Interviewer: The target is Group XV phospholipase A2 from Echinostomatoidea: MMRSFTMLWILLFWFCTCRLIRANPIRGIEQHPIILIPGDGGSQAYCHKSNQPESKSTLIWVNLWYLVVRPSVMDQMKLVYDPKTGNTSDIGPCQIRFPGWGETWSIENLDTWKHSFTAYYQYLVAALRKDPFYVSGKTLRGAPYDFRRTPYENTDFVPNLKELVEETYANAGDRRIVLIGHSFGSVYGLHFLQAMNDSWKRRFIQSYVSISGPLGGSVKAILLEAYGEFAKPLR

The starting design is an 81-residue minibinder: MSPEERRQYDRLERFFRKVGRQFLDALERHGTPEEAEEFRAAAAEILATAEDVEDMLEKLGRFEQTPVWQLAAALYNAERQ

Predicted complex (target, then binder):
């Protein structure tokens, strides 16, 4: 009788694990595919104008040149609240897009030229990819979303993530998913898991890792969980 | 240009000079002399010819799409692993 949500203690050997994961997998434990849920501001955001194809969308979060010159361009990301319906919408003329569902590029770095000070999941992804089991877009996935909204407002998130989990399970040779939520992304992850029935979770979910601290300090702990070794819960 | 636009231009120029120095250093350490010179020459031309904030933003946008910029960024980021 296997528990789908067994929490394991995470023990960090900060000095001994500073070299991160070696080329070989952690012994005695098969690899599990990973889905990363970003936190607040952890997804690239693009301005799409309705008279243009989606491929012509332009980066607005994070565009480093605009942040230096005109930080007020970020006002285009504000939501307009309709008190009659309780719904929010884009202020305009930009419709804000969060591309890269099921991929990792849009949550690795917040800018498109991958400057080190916009790095987010980049270091974790780089460490995992040293193991050929982890292939971005196949066995290592991202779940970017409109972080301006709550999980209840993003009604497509739950069904889309269910489909992503099932696809990733199959991609990995029928191996259960380690789901990782960082910061606000941990709220999305919990919302998702609460919506899934117990038999589904037993079949598809190996574990859920909630990270509240900076990702840089958490990379070693996440890698231990991904390889089935437990580190203490992160705050 | 207005005083506000001048301040914006000066901030953009300072940021570009800082980032450009970091990327050029990475190319000088790990790239070829030709790649480092291509980067340096492109950066110098932008600094010499940009007329205002909008012109500089346009030139920087084009520069960041070039292979030499992408190589410099990749080398810089690899060093910081």
């Amino acid at each position: 009788m296997m528990r789908s949500f067994t929490m394991l203690w995470i023990l960090l050997f900060w000095f001994c694990t500073c070299r991160l994961i070696r080329a070989n997998p952690i012994r005695g434990i098969e690899q599990h595919p990973i889905i990363l849920i970003p936190g607040d501001g952890g997804s690239q955001a693009y301005c799409h104008k309705s008279n243009q194809p989606e491929s012509k969308s332009t980066l607005i979060w994070v565009n480093l040149w605009y942040l230096v010159v005109r930080p007020s361009v970020m006002d285009q990301m504000k939501l307009v609240y309709d008190p009659k319906t309780g719904n929010t919408s884009d202020i305009g003329p930009c419709q804000i897009r969060f591309p890269g569902w099921g991929e990792t590029w849009s949550i690795e770095n917040l800018d498109t030229w991958k400057h080190s000070f916009t790095a987010y999941y980049q270091y974790l992804v780089a460490a995992l990819r040293k193991d050929p089991f982890y292939v971005s877009g196949k066995t290592l996935r991202g779940a970017p979303y409109d972080f301006r909204r709550t999980p209840y407002e993003n009604t497509d998130f739950v069904p889309n993530l269910k489909e992503l989990v099932e696809e990733t399970y199959a991609n990995a040779g029928d191996r259960r998913i380690v789901l990782i939520g960082h910061s606000f992304g941990s709220v999305y992850g919990l919302h998702f898991l609460q919506a899934m029935n117990d038999s589904w979770k037993r079949r598809f979910i190996q574990s859920y890792v909630s990270i509240s601290g900076p990702l840089g300090g958490s990379v070693k702990a996440i890698l231990l969980e991904a390889y089935g070794e437990f580190a203490k819960p992160l705050r | 240009m207005s005083p506000e636009e001048r301040r914006q231009y000066d901030r953009l120029e300072r940021f570009f000079r800082k980032v450009g120095r970091q990327f050029l250093d990475a190319l000088e350490r790990h790239g070829t002399p030709e790649e480092a010179e291509e980067f340096r020459a492109a950066a110098a031309e932008i600094l010499a010819t940009a007329e205002d904030v909008e012109d500089m933003l346009e030139k920087l946008g084009r520069f960041e799409q070039t292979p030499v910029w992408q190589l410099a960024a990749a080398l810089y980021n690899a060093e910081r692993q």

How does it sit?

Designer: Helices 1, 3 and 4 surround two target tryptophans, Trp65 in a helix and Trp113 in a loop. The binder's Leu12, Phe15, Phe16, Leu57 and Leu60 gather around Trp65, its Val19, Phe23 and Ala73 meet Trp113, and its Trp69 touches both. Its Glu54 forms a salt bridge with the target's Arg70. All structures and binding effects here are computed predictions, not measurements.

Interviewer: What does F23Y with A73F do to affinity?

Designer: It lowers predicted affinity. Both binder positions, in helices 1 and 4, originally touch the target's Trp113, and Phe23 also meets His115. The variant has no reliable placement. Added bulk may crowd that loop, but neither edit can be singled out.

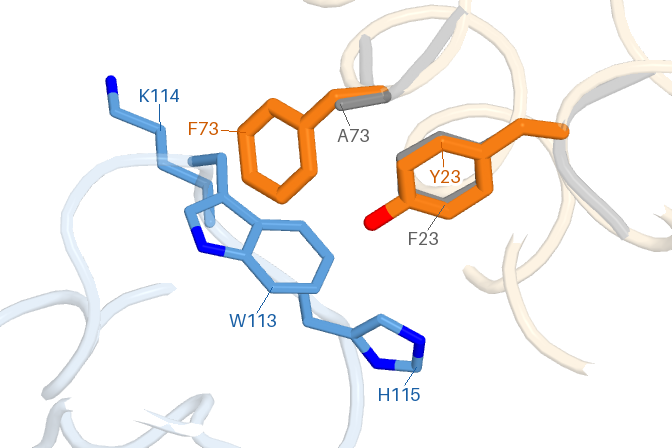
A73F and F23Y, overlaid on the earlier pose near Trp113, Lys114 and His115, with old side chains gray, new ones orange and target residues blue. Dashes in these pictures mark polar contacts in a single prediction; some don't hold up in repeat predictions, and the text doesn't count them.

Interviewer: How does F15L with M56L rank against the running best?

Designer: Above it in predicted binding, so both edits carry forward. In helix 1, Leu15 keeps the target's Trp65 and Val68 while trading Leu64 for Trp113. A smaller hydrophobic group may fit better between the tryptophans. Position 56 in helix 3 has no steady target contact either way, but could contribute indirectly.

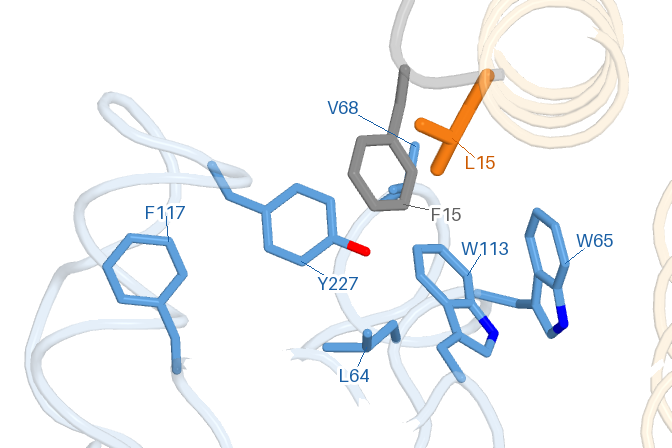
F15L near the target's Leu64, Trp65, Val68 and Trp113.

Interviewer: Does R11L improve the fit?

Designer: No, predicted binding is about unchanged, and Arg11 stays. Either side chain lies against the target's Val68 from helix 1, so the charge seems dispensable.

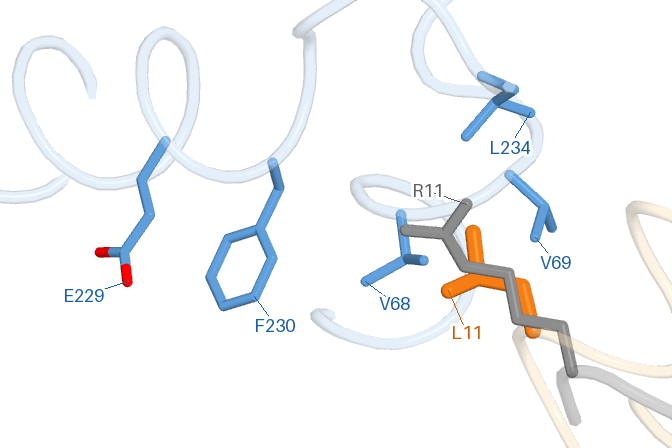
R11L beside the target's Val68 and Val69.

Interviewer: Which way does binding move with E54Y and L60A?

Designer: Sharply downward in the prediction, with no trustworthy pose. These helix 3 edits remove the charge that pairs with the target's Arg70 and shorten a leucine covering its Trp65. Either could matter.

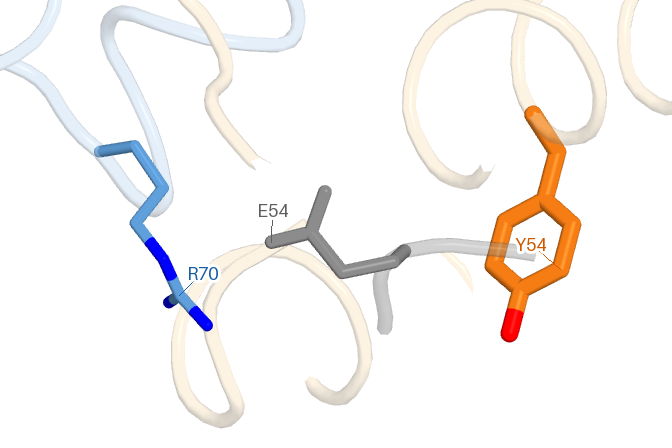
E54Y, overlaid on the earlier pose beside the target's Arg70.

Interviewer: Good or bad for binding: L57A?

Designer: Very bad, as modelled. From helix 3, Leu57 nestles against the target's Trp65, Tyr66 and Val69. Alanine probably leaves a hollow in that hydrophobic patch, and the binder has no dependable placement.

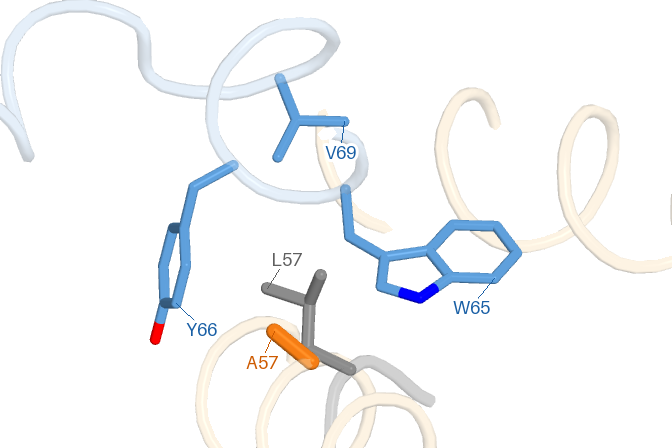
L57A with the target's Trp65, Tyr66 and Val69.

Interviewer: What does E64S do to affinity?

Designer: It raises predicted affinity greatly and joins the running best. Glu64 in helix 3 hydrogen-bonds to the target's Trp65, Thr112 and Trp113. Serine keeps the Trp65 bond and reaches Thr112 through its backbone. New hydrogen bonds also link the binder's Leu60 backbone to Trp65, and its Gln65 to the target's Leu59 backbone. A short, uncharged side chain may let the helix settle closer.

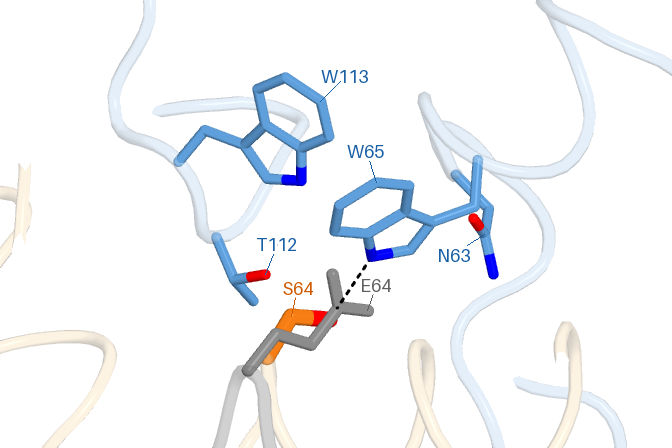
E64S among the target's Asn63, Trp65, Thr112 and Trp113.

Interviewer: Where does L57Y rank?

Designer: Far below the running best in predicted binding, with no convincing pose to replace leucine's contacts with the target's Trp65, Tyr66 and Val69. Since shrinking and enlarging both cost heavily, I infer a pocket suited to leucine's size and shape.

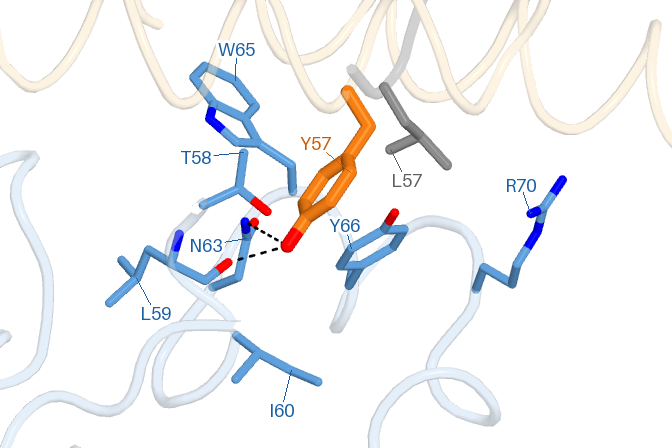
L57Y near the target's Asn63, Trp65, Tyr66 and Arg70.

Interviewer: Do R62W and S64Y improve complementarity?

Designer: No, predicted binding worsens greatly, and the placement becomes uncertain. In helix 3, Arg62 lies against the target's like-charged Lys56, so replacing it could ease repulsion. But tyrosine displaces the small serine that bonds to the target's Trp65. Crowding is plausible, though either large ring could be responsible.

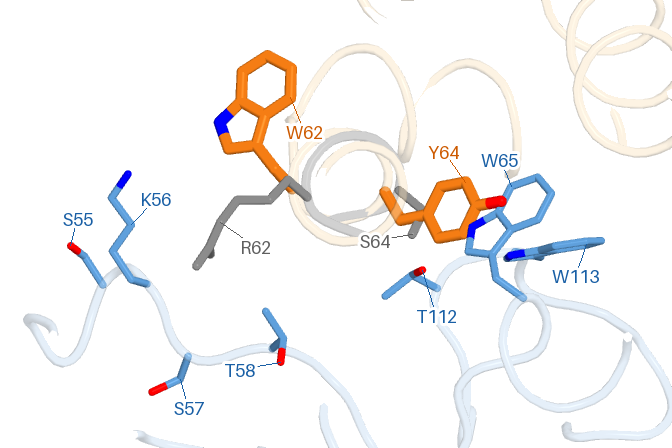
S64Y and R62W, overlaid on the earlier pose near the target's Lys56, Trp65 and Thr112.

Interviewer: Which direction does binding take with L15F and S64E?

Designer: Steeply downward, by prediction. Restoring these starting residues shifts the pose. Phe15 regains the target's Leu64 and Val68 but loses Trp113. Glu64 bonds to both target tryptophans, yet the backbone bonds from the binder's positions 60 and 64 disappear. That fits the earlier preference for serine.

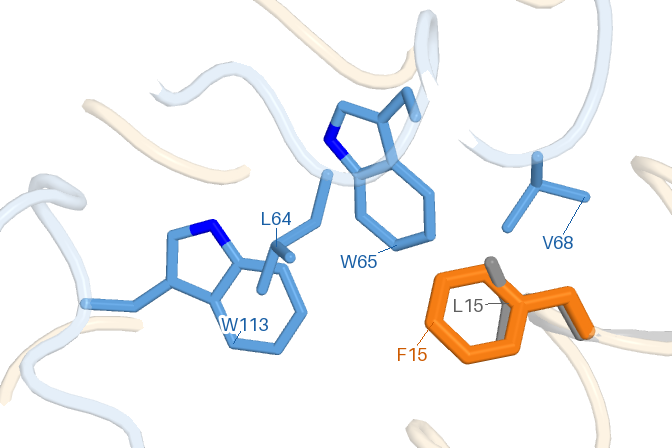
L15F near the target's Leu64, Trp65, Val68 and Trp113, with the old binder overlaid on the new pose.

Interviewer: Are L12V and Q65M good or bad together?

Designer: Bad for predicted binding. In helix 1, the shorter Val12 keeps the target's Val69 but loses Trp65. In helix 3, Met65 touches the target's Tyr46 and Thr58 but cannot make glutamine's hydrogen bonds to the Ser57 and Leu59 backbone. Either loss could explain the drop.

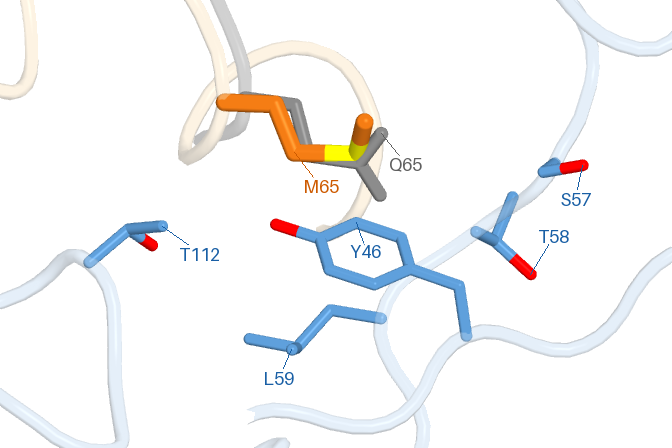
Q65M near the target's Tyr46, Ser57, Thr58 and Leu59.

Interviewer: What do G61D and A72G do to affinity?

Designer: They raise it in the prediction, and both are kept. Gly61 in helix 3 only grazes the target's Trp65, whereas aspartate rests against Thr58 and hydrogen-bonds to Asn63 and the Leu59 backbone. That may outweigh the hydrogen bonds lost at the binder's Leu60, Ser64 and Gln65. Position 72 in helix 4 makes no steady target contact, but this step cannot separate the edits.

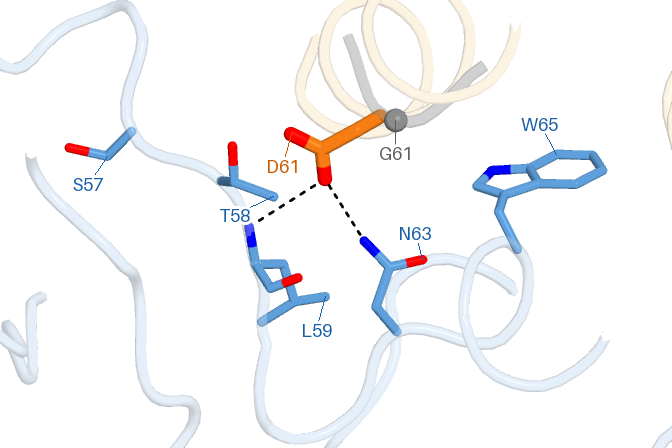
G61D beside the target's Thr58, Leu59 and Asn63.

Interviewer: How does E54D rank?

Designer: Level with the running best in predicted binding, so Glu54 stays. The shorter acid still forms the salt bridge with the target's Arg70, suggesting some freedom in reach.

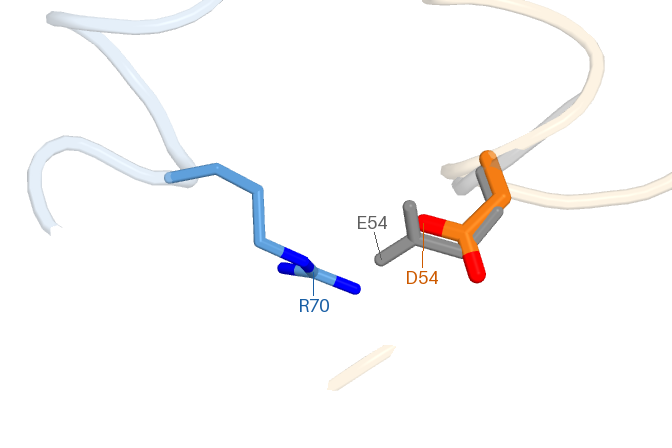
E54D facing the target's Arg70.

Interviewer: Does A74V improve the fit?

Designer: No, modelled binding holds about steady, and Ala74 remains. Both residues touch the target's Lys114 from helix 4, and valine's extra carbons find no new partner.

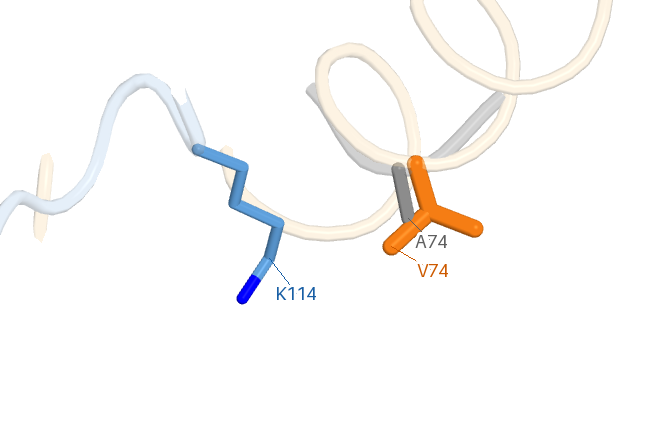
A74V beside the target's Lys114.

Interviewer: Where does binding go with R11I and A73H?

Designer: Far downward, as predicted. Ile11 touches the target's Val69 but gives up Val68, including the backbone hydrogen bond arginine makes in the running best. His73 bonds to the target's His115 and Trp113 backbone but loses alanine's contact with Lys114. The binder's Leu15 also loses Trp113. The ring may disturb how the loop sits, though isoleucine could also be responsible.

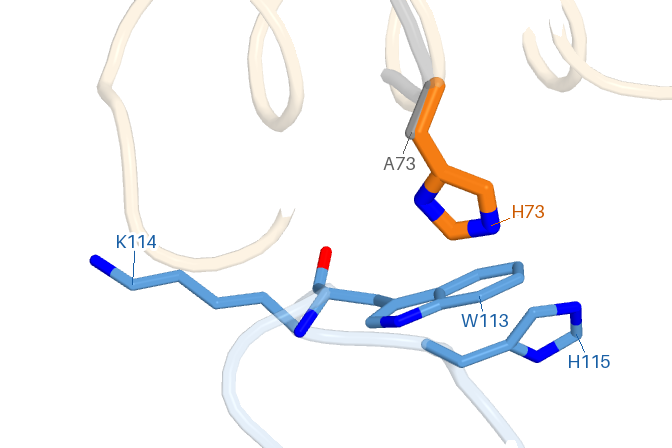
A73H near the target's Trp113, Lys114 and His115, with the old binder overlaid on the new pose.

Interviewer: Good or bad: L15R with A73G?

Designer: Neither, in the prediction, so they are not kept. Arg15 touches both target tryptophans, as leucine does, and adds Val68, probably using its long hydrocarbon stem. Gly73 only brushes the target's Trp113 and Lys114, where alanine sits against them. Both edits may be tolerated, or their effects may cancel.

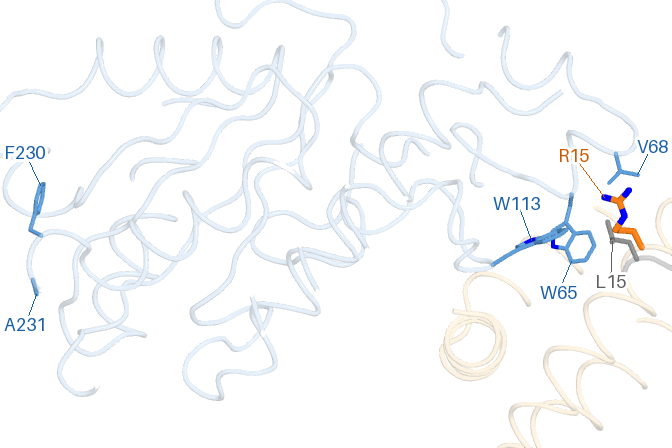
L15R among the target's Trp65, Val68 and Trp113.

Interviewer: What does E54Q do to affinity?

Designer: Nothing meaningful in the prediction, and Glu54 stays. Glutamine replaces the salt bridge with hydrogen bonds to the target's Tyr66 and Arg70. A polar partner seems sufficient here, which hints that lost charge alone does not explain the drop from E54Y with L60A.

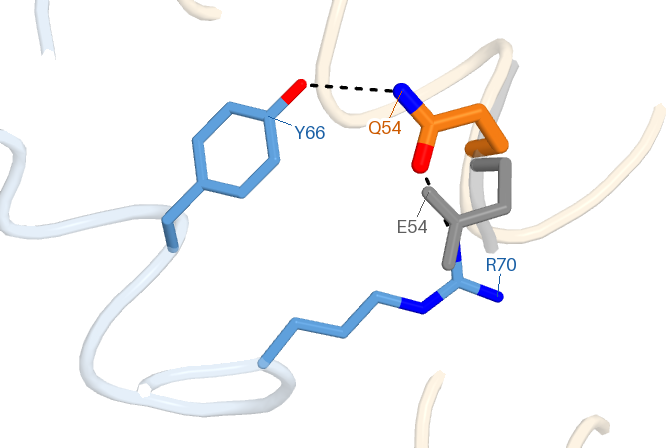
E54Q near the target's Tyr66 and Arg70.

Interviewer: How does R11I with A73F rank?

Designer: Far below the running best in predicted binding. Ile11 again swaps the target's Val68 for Val69. Phe73 touches the target's Trp113 and His115 but loses Lys114, and the binder's Leu15 and Val19 both lose Trp113. Every variant with a ring at 73 fares worse, which suggests crowding, although each carries another edit.

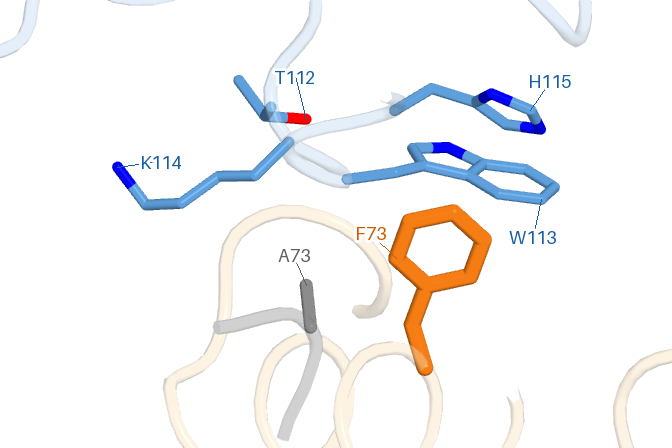
A73F near the target's Thr112, Trp113, Lys114 and His115.

Interviewer: Which design is best overall?

Designer: The one carrying F15L, M56L, G61D, E64S and A72G. It has a confidently modelled interface and is predicted to bind far better than the start.

Its sequence is: MSPEERRQYDRLERLFRKVGRQFLDALERHGTPEEAEEFRAAAAEILATAEDVEDLLEKLDRFSQTPVWQLGAALYNAERQ

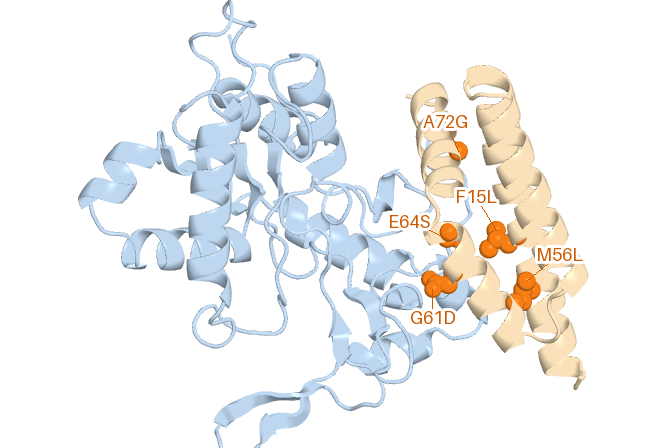
The final complex, with the target pale blue, the binder pale orange and side chains that differ from the start as orange spheres.

Interviewer: What does this target want from a binder?

Designer: The predictions favor close hydrophobic cover for its Trp65 and Trp113, supplied by the binder's Leu12, Leu15, Phe16, Val19, Phe23, Leu57, Leu60 and Trp69. The clearest single-edit lessons are leucine at 57 and a small polar serine at 64, bonding to the target's Trp65.

Around that core, they favor an acid or amide at binder position 54 facing the target's Arg70. On evidence from paired edits, they also favor Asp61 and Gln65 bonding to the target's stretch from Ser57 to Asn63, and a small residue at 73. Position 11 tolerates leucine, and 74 tolerates valine.

Avoid alanine or tyrosine at 57 and glutamate at 64. Be wary of rings at 64 or 73, isoleucine at 11, and shortening the leucines at 12 and 60, though those warnings all come from combined edits.